A nanobody against mitochondrial ribosomal protein bS6m

The target, small ribosomal subunit protein bS6m from Malacalcyonacea, presents a helix beside a group of strands. Its greasy methionines, leucines and valines lie among charged and polar groups, so a binder must cover hydrocarbon without stranding a charge or a hydrogen-bonding partner. Every structure and outcome here is a computational prediction, with nothing measured in the lab.

Target sequence: MPRYELSLITRTLNNEGLADVLRRVATLVMEKGGVVRKMENLGQQELPYRMRAHNEWHTYGRYFLFDMDIGPTQLPSFEKELKLDTDLIRPRLVKERPKKKVDEVLHCWTSYKKDSS

Starting nanobody: QVQLVESGGGLVQAGGSLRLSCAASGSISDFFFLGWYRQAPGKQRELVAVIFFEELIIYADSVEGRSTISSDNAKNTVYLQLSSLKPEDTAVYYCNAYADISAAGDDEYDYWGQGTQVTVSS

Numbering runs sequentially along each chain rather than following an antibody scheme. Initially, the nanobody's CDR2 covers the target's L22 and M39, CDR1 and CDR3 meet at its M30, and the binder's Y37 and D110 engage its R23. Each round makes substitutions in the reference, the best design so far, and is compared with it. Residues belong to the binder unless marked as the target's.

Round 1. F52->M changes a CDR2 ring lying on target L22 and M39, while D100->N neutralizes a CDR3 residue grazing target M30 and V35. The pair is predicted to improve affinity and becomes the reference. M52 rests on target A19 and L22, and N100 remains peripheral. Flexible methionine may fit the helix better, or losing the charge may help; the two effects are not separated.

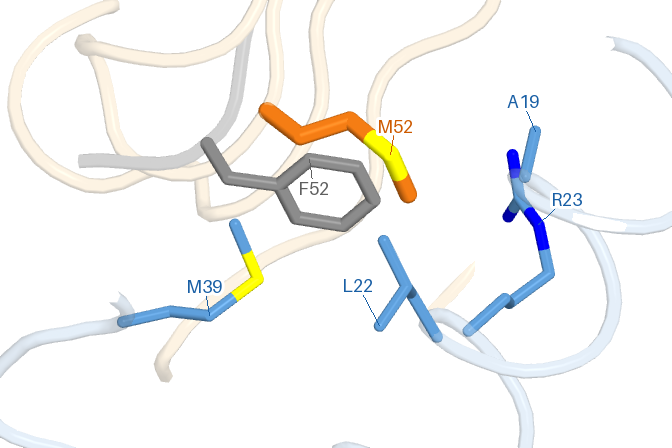
F52->M near target A19, L22, R23 and M39, with the old side chain gray, the new one orange and target residues blue. In every panel, a dashed line is a polar contact in that particular model; the text follows the consensus of the predictions, so the two can differ.

Round 2. F33->W enlarges a CDR1 ring on target R23 and A26, and S102->A alters a CDR3 residue brushing target M30. The computed consequence for complex formation is essentially nil, so the reference stays. W33 covers target A19 and R23, while A102 has no lasting contact. The larger ring seems to trade one patch for another.

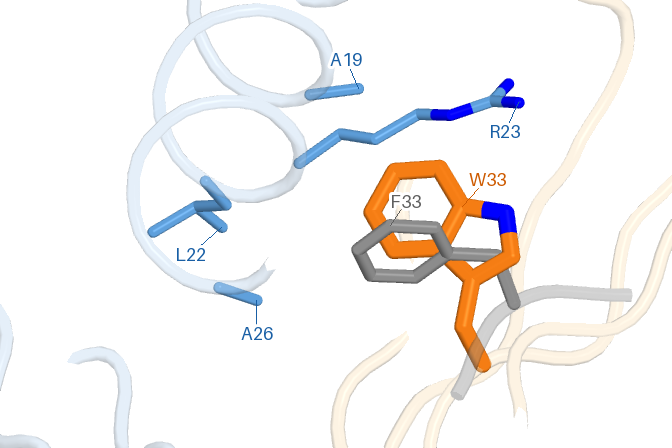
F33->W beside target A19, L22, R23 and A26.

Round 3. A99->R places a long cation at a CDR3 position with no stable target contact. Relative to the reference, the result is predicted to be an equivalent binder, and it is not kept. R99 only skims target M30 and finds no acidic partner, which probably explains the indifference.

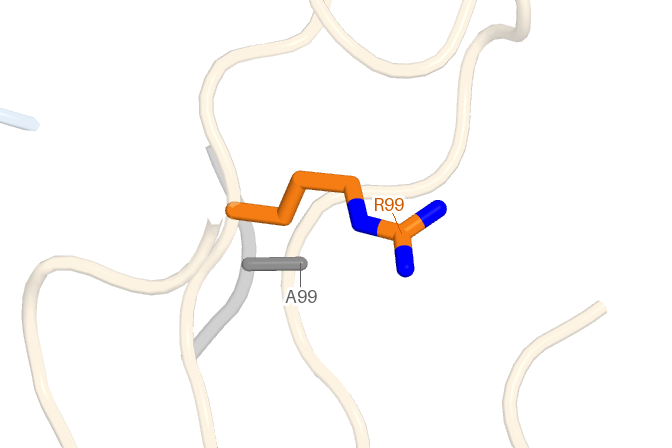
A99->R, with no target residue near enough to draw.

Round 4. F33->K replaces the ring on target R23 and A26, and L56->F enlarges a CDR2 residue on target M39 and N41. Predicted affinity falls sharply, and both are discarded. The model cannot place the binder with confidence, so there are no new contacts to interpret. Lysine might repel the target's arginine, or phenylalanine might crowd the strands.

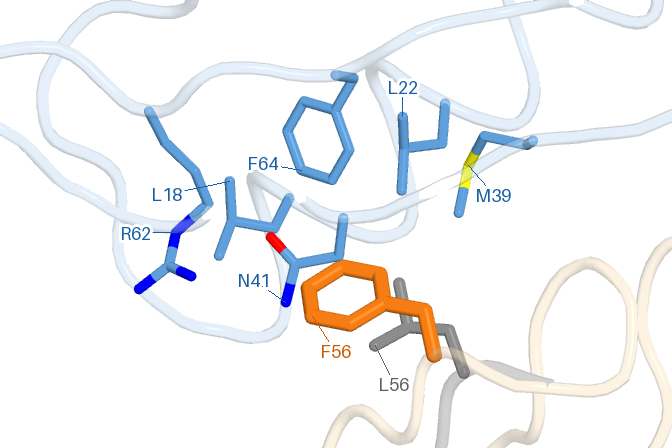
L56->F among target L22, M39, N41 and F64.

Round 5. I101->A and S102->A trim neighboring CDR3 residues that only graze target M30. The modelled effect on complex formation is a gain, and this becomes the reference. A101 settles against target V35, while A102 stays clear. Smaller side chains may let the loop sit more comfortably, though neither substitution is tested alone.

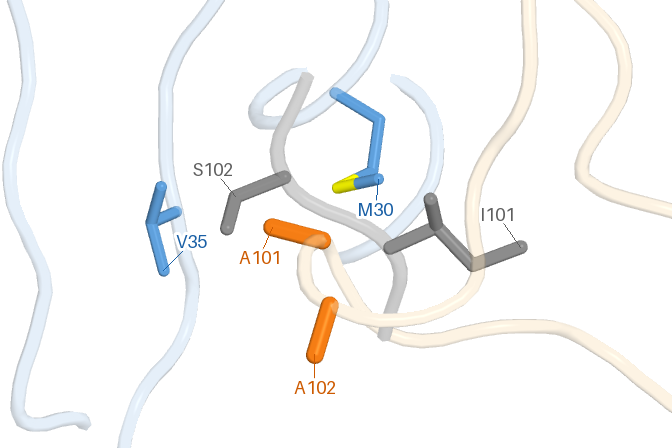
I101->A and S102->A near target M30 and V35, with the old binder overlaid on the new pose.

Round 6. F32->Y adds a hydroxyl to the CDR1 ring resting on target V36. This makes a better predicted binder than the reference and is carried forward. Y32 covers target M30 and V36 and hydrogen-bonds to the latter's backbone. F53 also gains contact with target A26, and E55 with target M39. The hydroxyl likely satisfies an exposed backbone group while the ring preserves nonpolar packing.

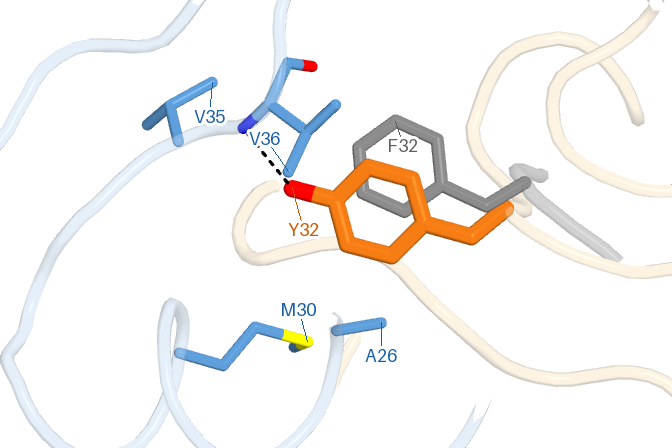
F32->Y beside target A26, M30, V35 and V36.

Round 7. Y32->V removes that ring and hydroxyl, while F53->L replaces a CDR2 ring touching target A26, V36, M39 and F66. The pair is expected to weaken affinity and is dropped. V32 reaches only target M30, L53 shifts toward target R37, K38 and M39, and Y37 loses its hydrogen bond to target R23. Either lost ring could be responsible.

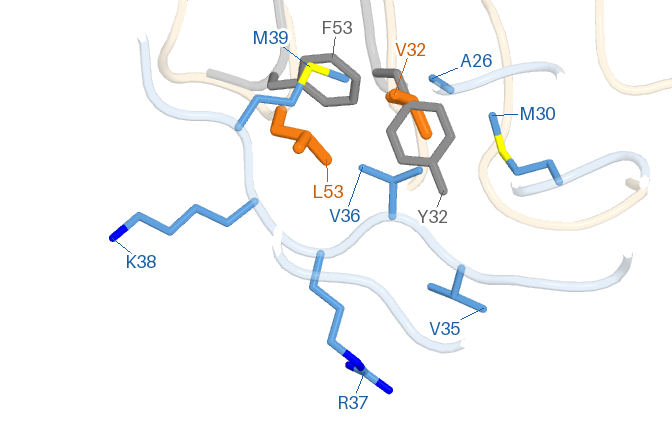
Y32->V and F53->L near target A26, M30, V36, K38 and M39.

Round 8. F53->L alone changes the ring spanning target A26, V36, M39 and F66. The computed result is a loss in complex formation, so F53 stays. Leucine touches target V36, K38 and M39 but misses A26 and F66 there. Hydrophobicity alone seems insufficient: phenylalanine's reach probably lets it bridge helix and strands.

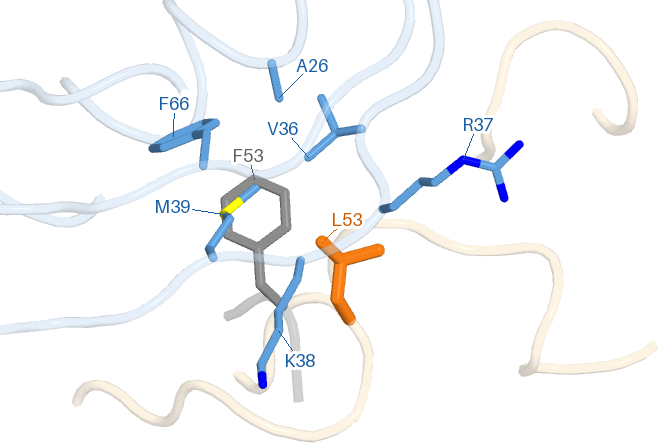
F53->L among target A26, V36, K38, M39 and F66.

Round 9. M52->V shortens the residue on target A19 and L22, and A101->M lengthens one now just brushing target M30. The design is predicted to bind about as well as the reference, which stands. V52 meets target L22 and M39, and M101 lies on target M30. Both positions may tolerate these nonpolar alternatives, or their effects may cancel.

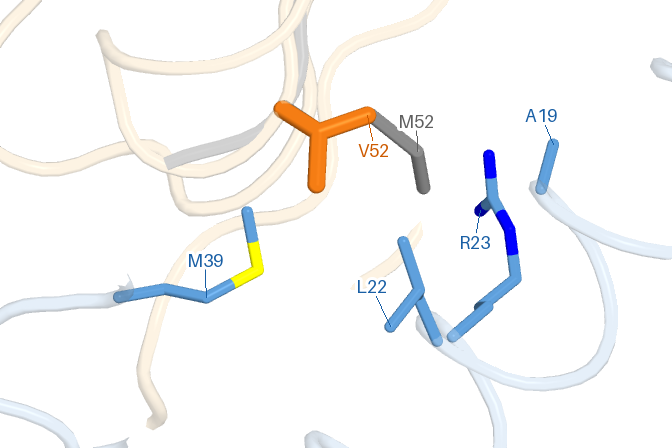
M52->V near target A19, L22, R23 and M39.

Round 10. Y32->V removes the tyrosine on target M30 and V36, and E55->S shortens a CDR2 residue lying along target M39 and E40. Predicted affinity weakens, and neither is kept. V32 merely grazes target V36, without the hydrogen bond, and S55 hardly reaches target M39. Lost coverage at either position could account for this.

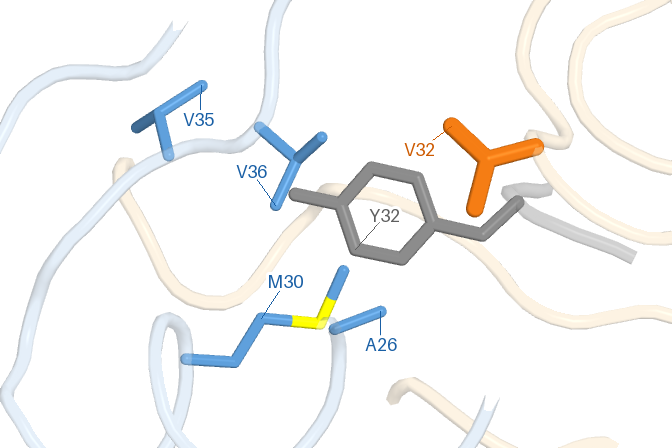
Y32->V near target A26, M30, V35 and V36.

Round 11. Y32->V alone replaces the residue that covers target M30 and bonds to target V36. The modelled consequence for complex formation is a loss, so Y32 remains. Valine keeps only the contact with target M30. N100 picks up a hydrogen bond to the backbone of target V36, but this apparently cannot replace tyrosine's combined packing and bonding.

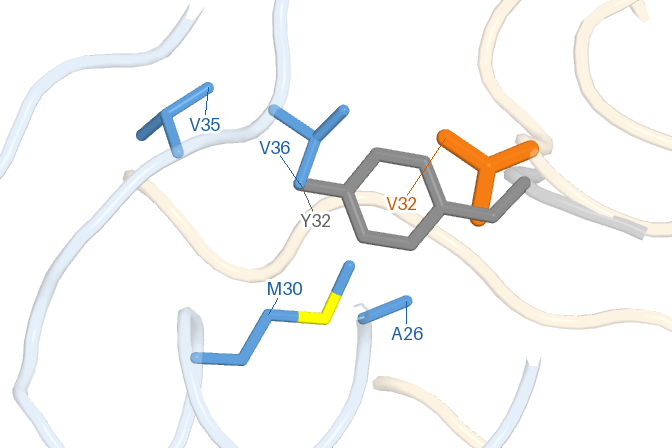
Y32->V on its own, beside target M30, V35 and V36.

Round 12. Y98->N and Y109->N replace two CDR3 rings, the first packing against and hydrogen-bonding to target T27, the second covering target M30. This makes a much poorer predicted binder than the reference and is discarded. N98 bonds to target R23 instead, N109 loses contact, and Y32 lets go of target V36. Small amides probably leave too much of the helix uncovered.

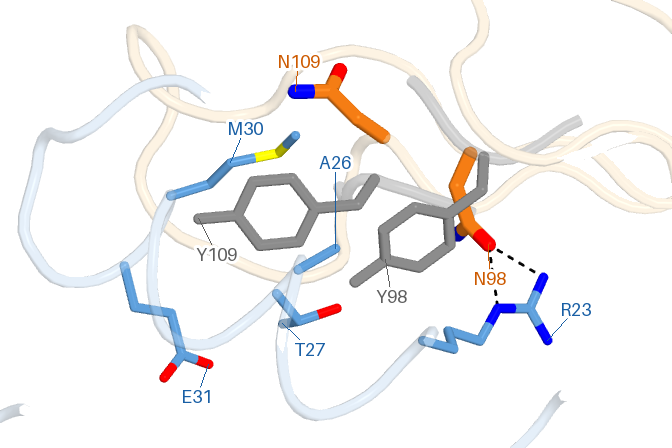
Y98->N and Y109->N along target R23, T27, M30 and E31.

Round 13. Y59->W changes a CDR2 residue whose backbone bonds to target N15, and Y109->W enlarges the ring on target M30. Predicted affinity is about unchanged, as is the reference. W59 retains the bond, which needs no particular side chain, and W109 extends to target E31. F53 loses target A26, possibly offsetting the extra coverage.

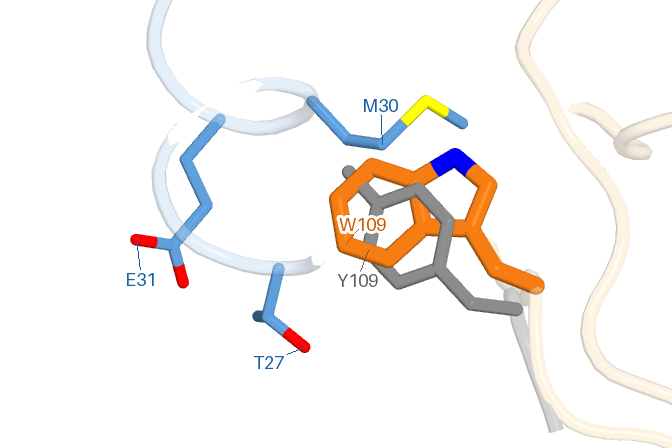
Y109->W beside target T27, M30 and E31.

Round 14. L56->G deletes the side chain on target M39, N41 and F64, and Y109->N replaces the ring on target M30. The computed effect on complex formation is a large loss, and both are dropped. G56 scarcely touches target M39, and N109 only skims target M30. Two nonpolar patches are uncovered, and glycine may also loosen the loop.

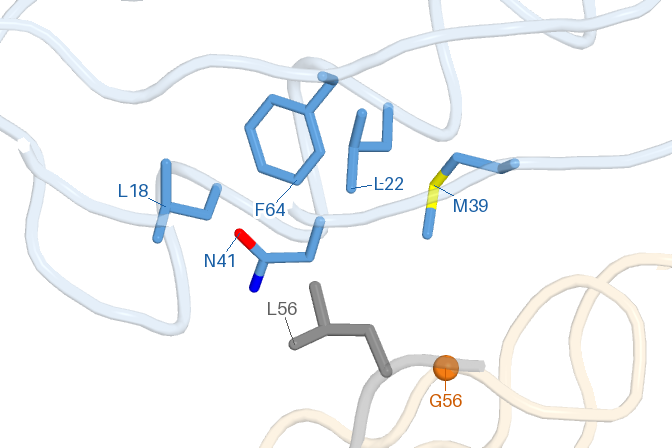
L56->G near target L22, M39, N41 and F64.

Round 15. L56->I moves the branch point of the residue on target M39, N41 and F64, while Y59->F removes a hydroxyl from the backbone partner of target N15. The design is predicted to bind far more poorly than the reference and is not kept. Both residues retain their partners, so the contacts do not explain the drop.

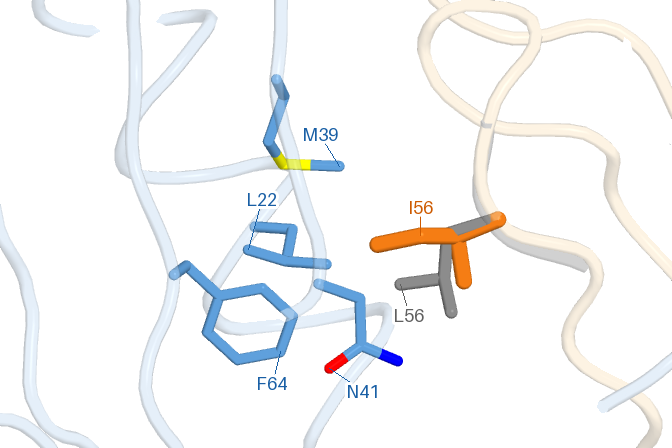
L56->I near target L22, M39, N41 and F64, with the old binder overlaid on the new pose.

Round 16. M52->F and N100->D restore the starting residues, one at target A19 and L22, the other at the fringe of target M30. Predicted affinity weakens greatly, and the reference stays. F52 adds target M39, but F53 loses target A26 and F66. The ring at 52 may displace its neighbor, although the restored charge could also contribute.

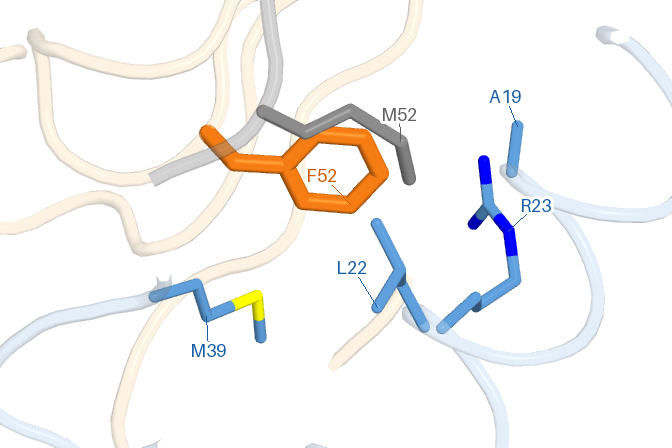
M52->F among target A19, L22, R23 and M39.

Round 17. F53->Y adds a hydroxyl to the ring on target A26, V36, M39 and F66, and E55->L replaces the acid along target M39 and E40. Complex formation suffers a large modelled loss, so neither is kept. Y53 touches only target K38 and M39, and L55 has no lasting contact. A hydroxyl may be unwelcome in this nonpolar recess, but its effect is not isolated.

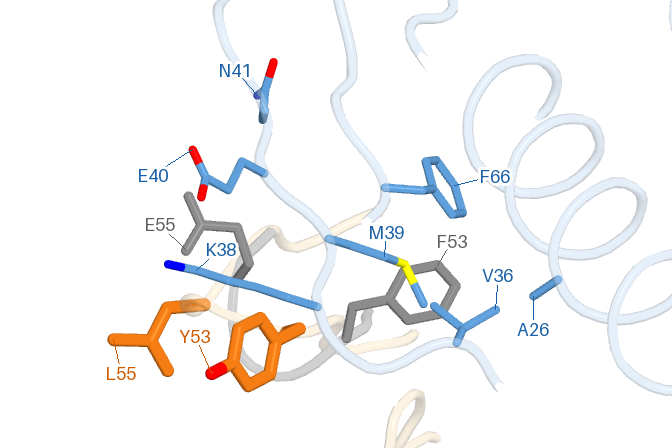
F53->Y and E55->L near target A26, V36, M39, E40 and F66.

Round 18. F33->S removes the ring on target R23 and A26, and M52->L changes the residue on target A19 and L22. Against the reference, this is a much poorer predicted binder and is discarded. L52 keeps both partners, whereas S33 only brushes target R23, and D61 loses its bond to target N15. The missing ring is the likelier cause, though unproven.

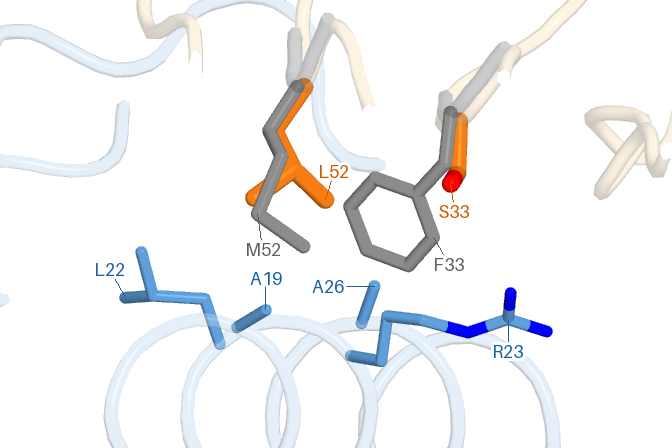
F33->S and M52->L along target A19, L22, R23 and A26.

Round 19. F53->L replaces the ring bridging target A26 and F66, and L56->I changes the residue on target M39, N41 and F64. The pair is expected to weaken affinity and is dropped. L53 again misses both bridging contacts, while I56 keeps its partners and adds target E40. The loss resembles that of F53->L alone, which cautions against blaming isoleucine alone for round 15.

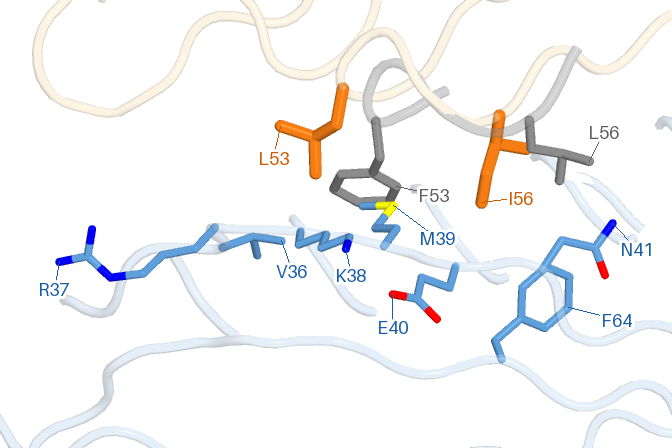
F53->L and L56->I near target V36, K38, M39, N41 and F64.

The best design overall comes from round 6 and carries F32->Y, F52->M, D100->N, I101->A and S102->A. It is predicted to bind far better than the starting nanobody, with a confidently modelled interface.

Final nanobody: QVQLVESGGGLVQAGGSLRLSCAASGSISDFYFLGWYRQAPGKQRELVAVIMFEELIIYADSVEGRSTISSDNAKNTVYLQLSSLKPEDTAVYYCNAYANAAAAGDDEYDYWGQGTQVTVSS

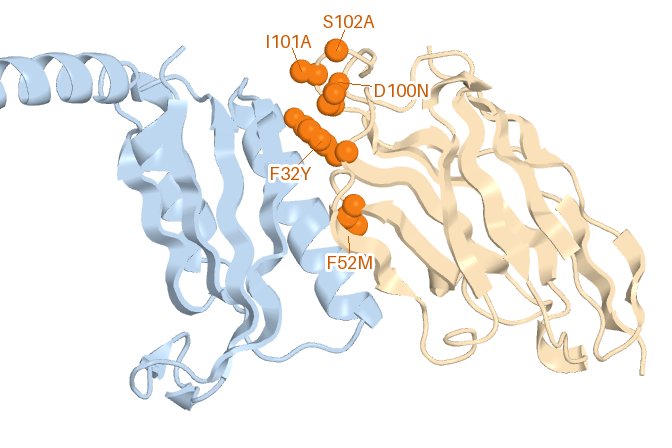
The final complex, with the target pale blue, the binder pale orange and side chains that differ from the start shown as orange spheres.

For this target, the predictions most clearly favor tyrosine at binder position 32, packing while bonding to the backbone of target V36, and phenylalanine at 53, bridging helix and strands. Evidence from paired substitutions favors aromatics at 33, 98 and 109 along the helix, leucine at 56, methionine or perhaps valine at 52, neutral asparagine at 100, and alanines at 101 and 102. The polar contacts of Y37, N96 and D110 with target R23, and of Y59 and D61 with target N15, accompany this packing, though their importance is untested. The predictions argue against shrinking the contact rings to aliphatic or small polar residues, and against restoring F52 and D100 together. Extra bulk at 33, 99, 101 or 109 brings no evident predicted gain.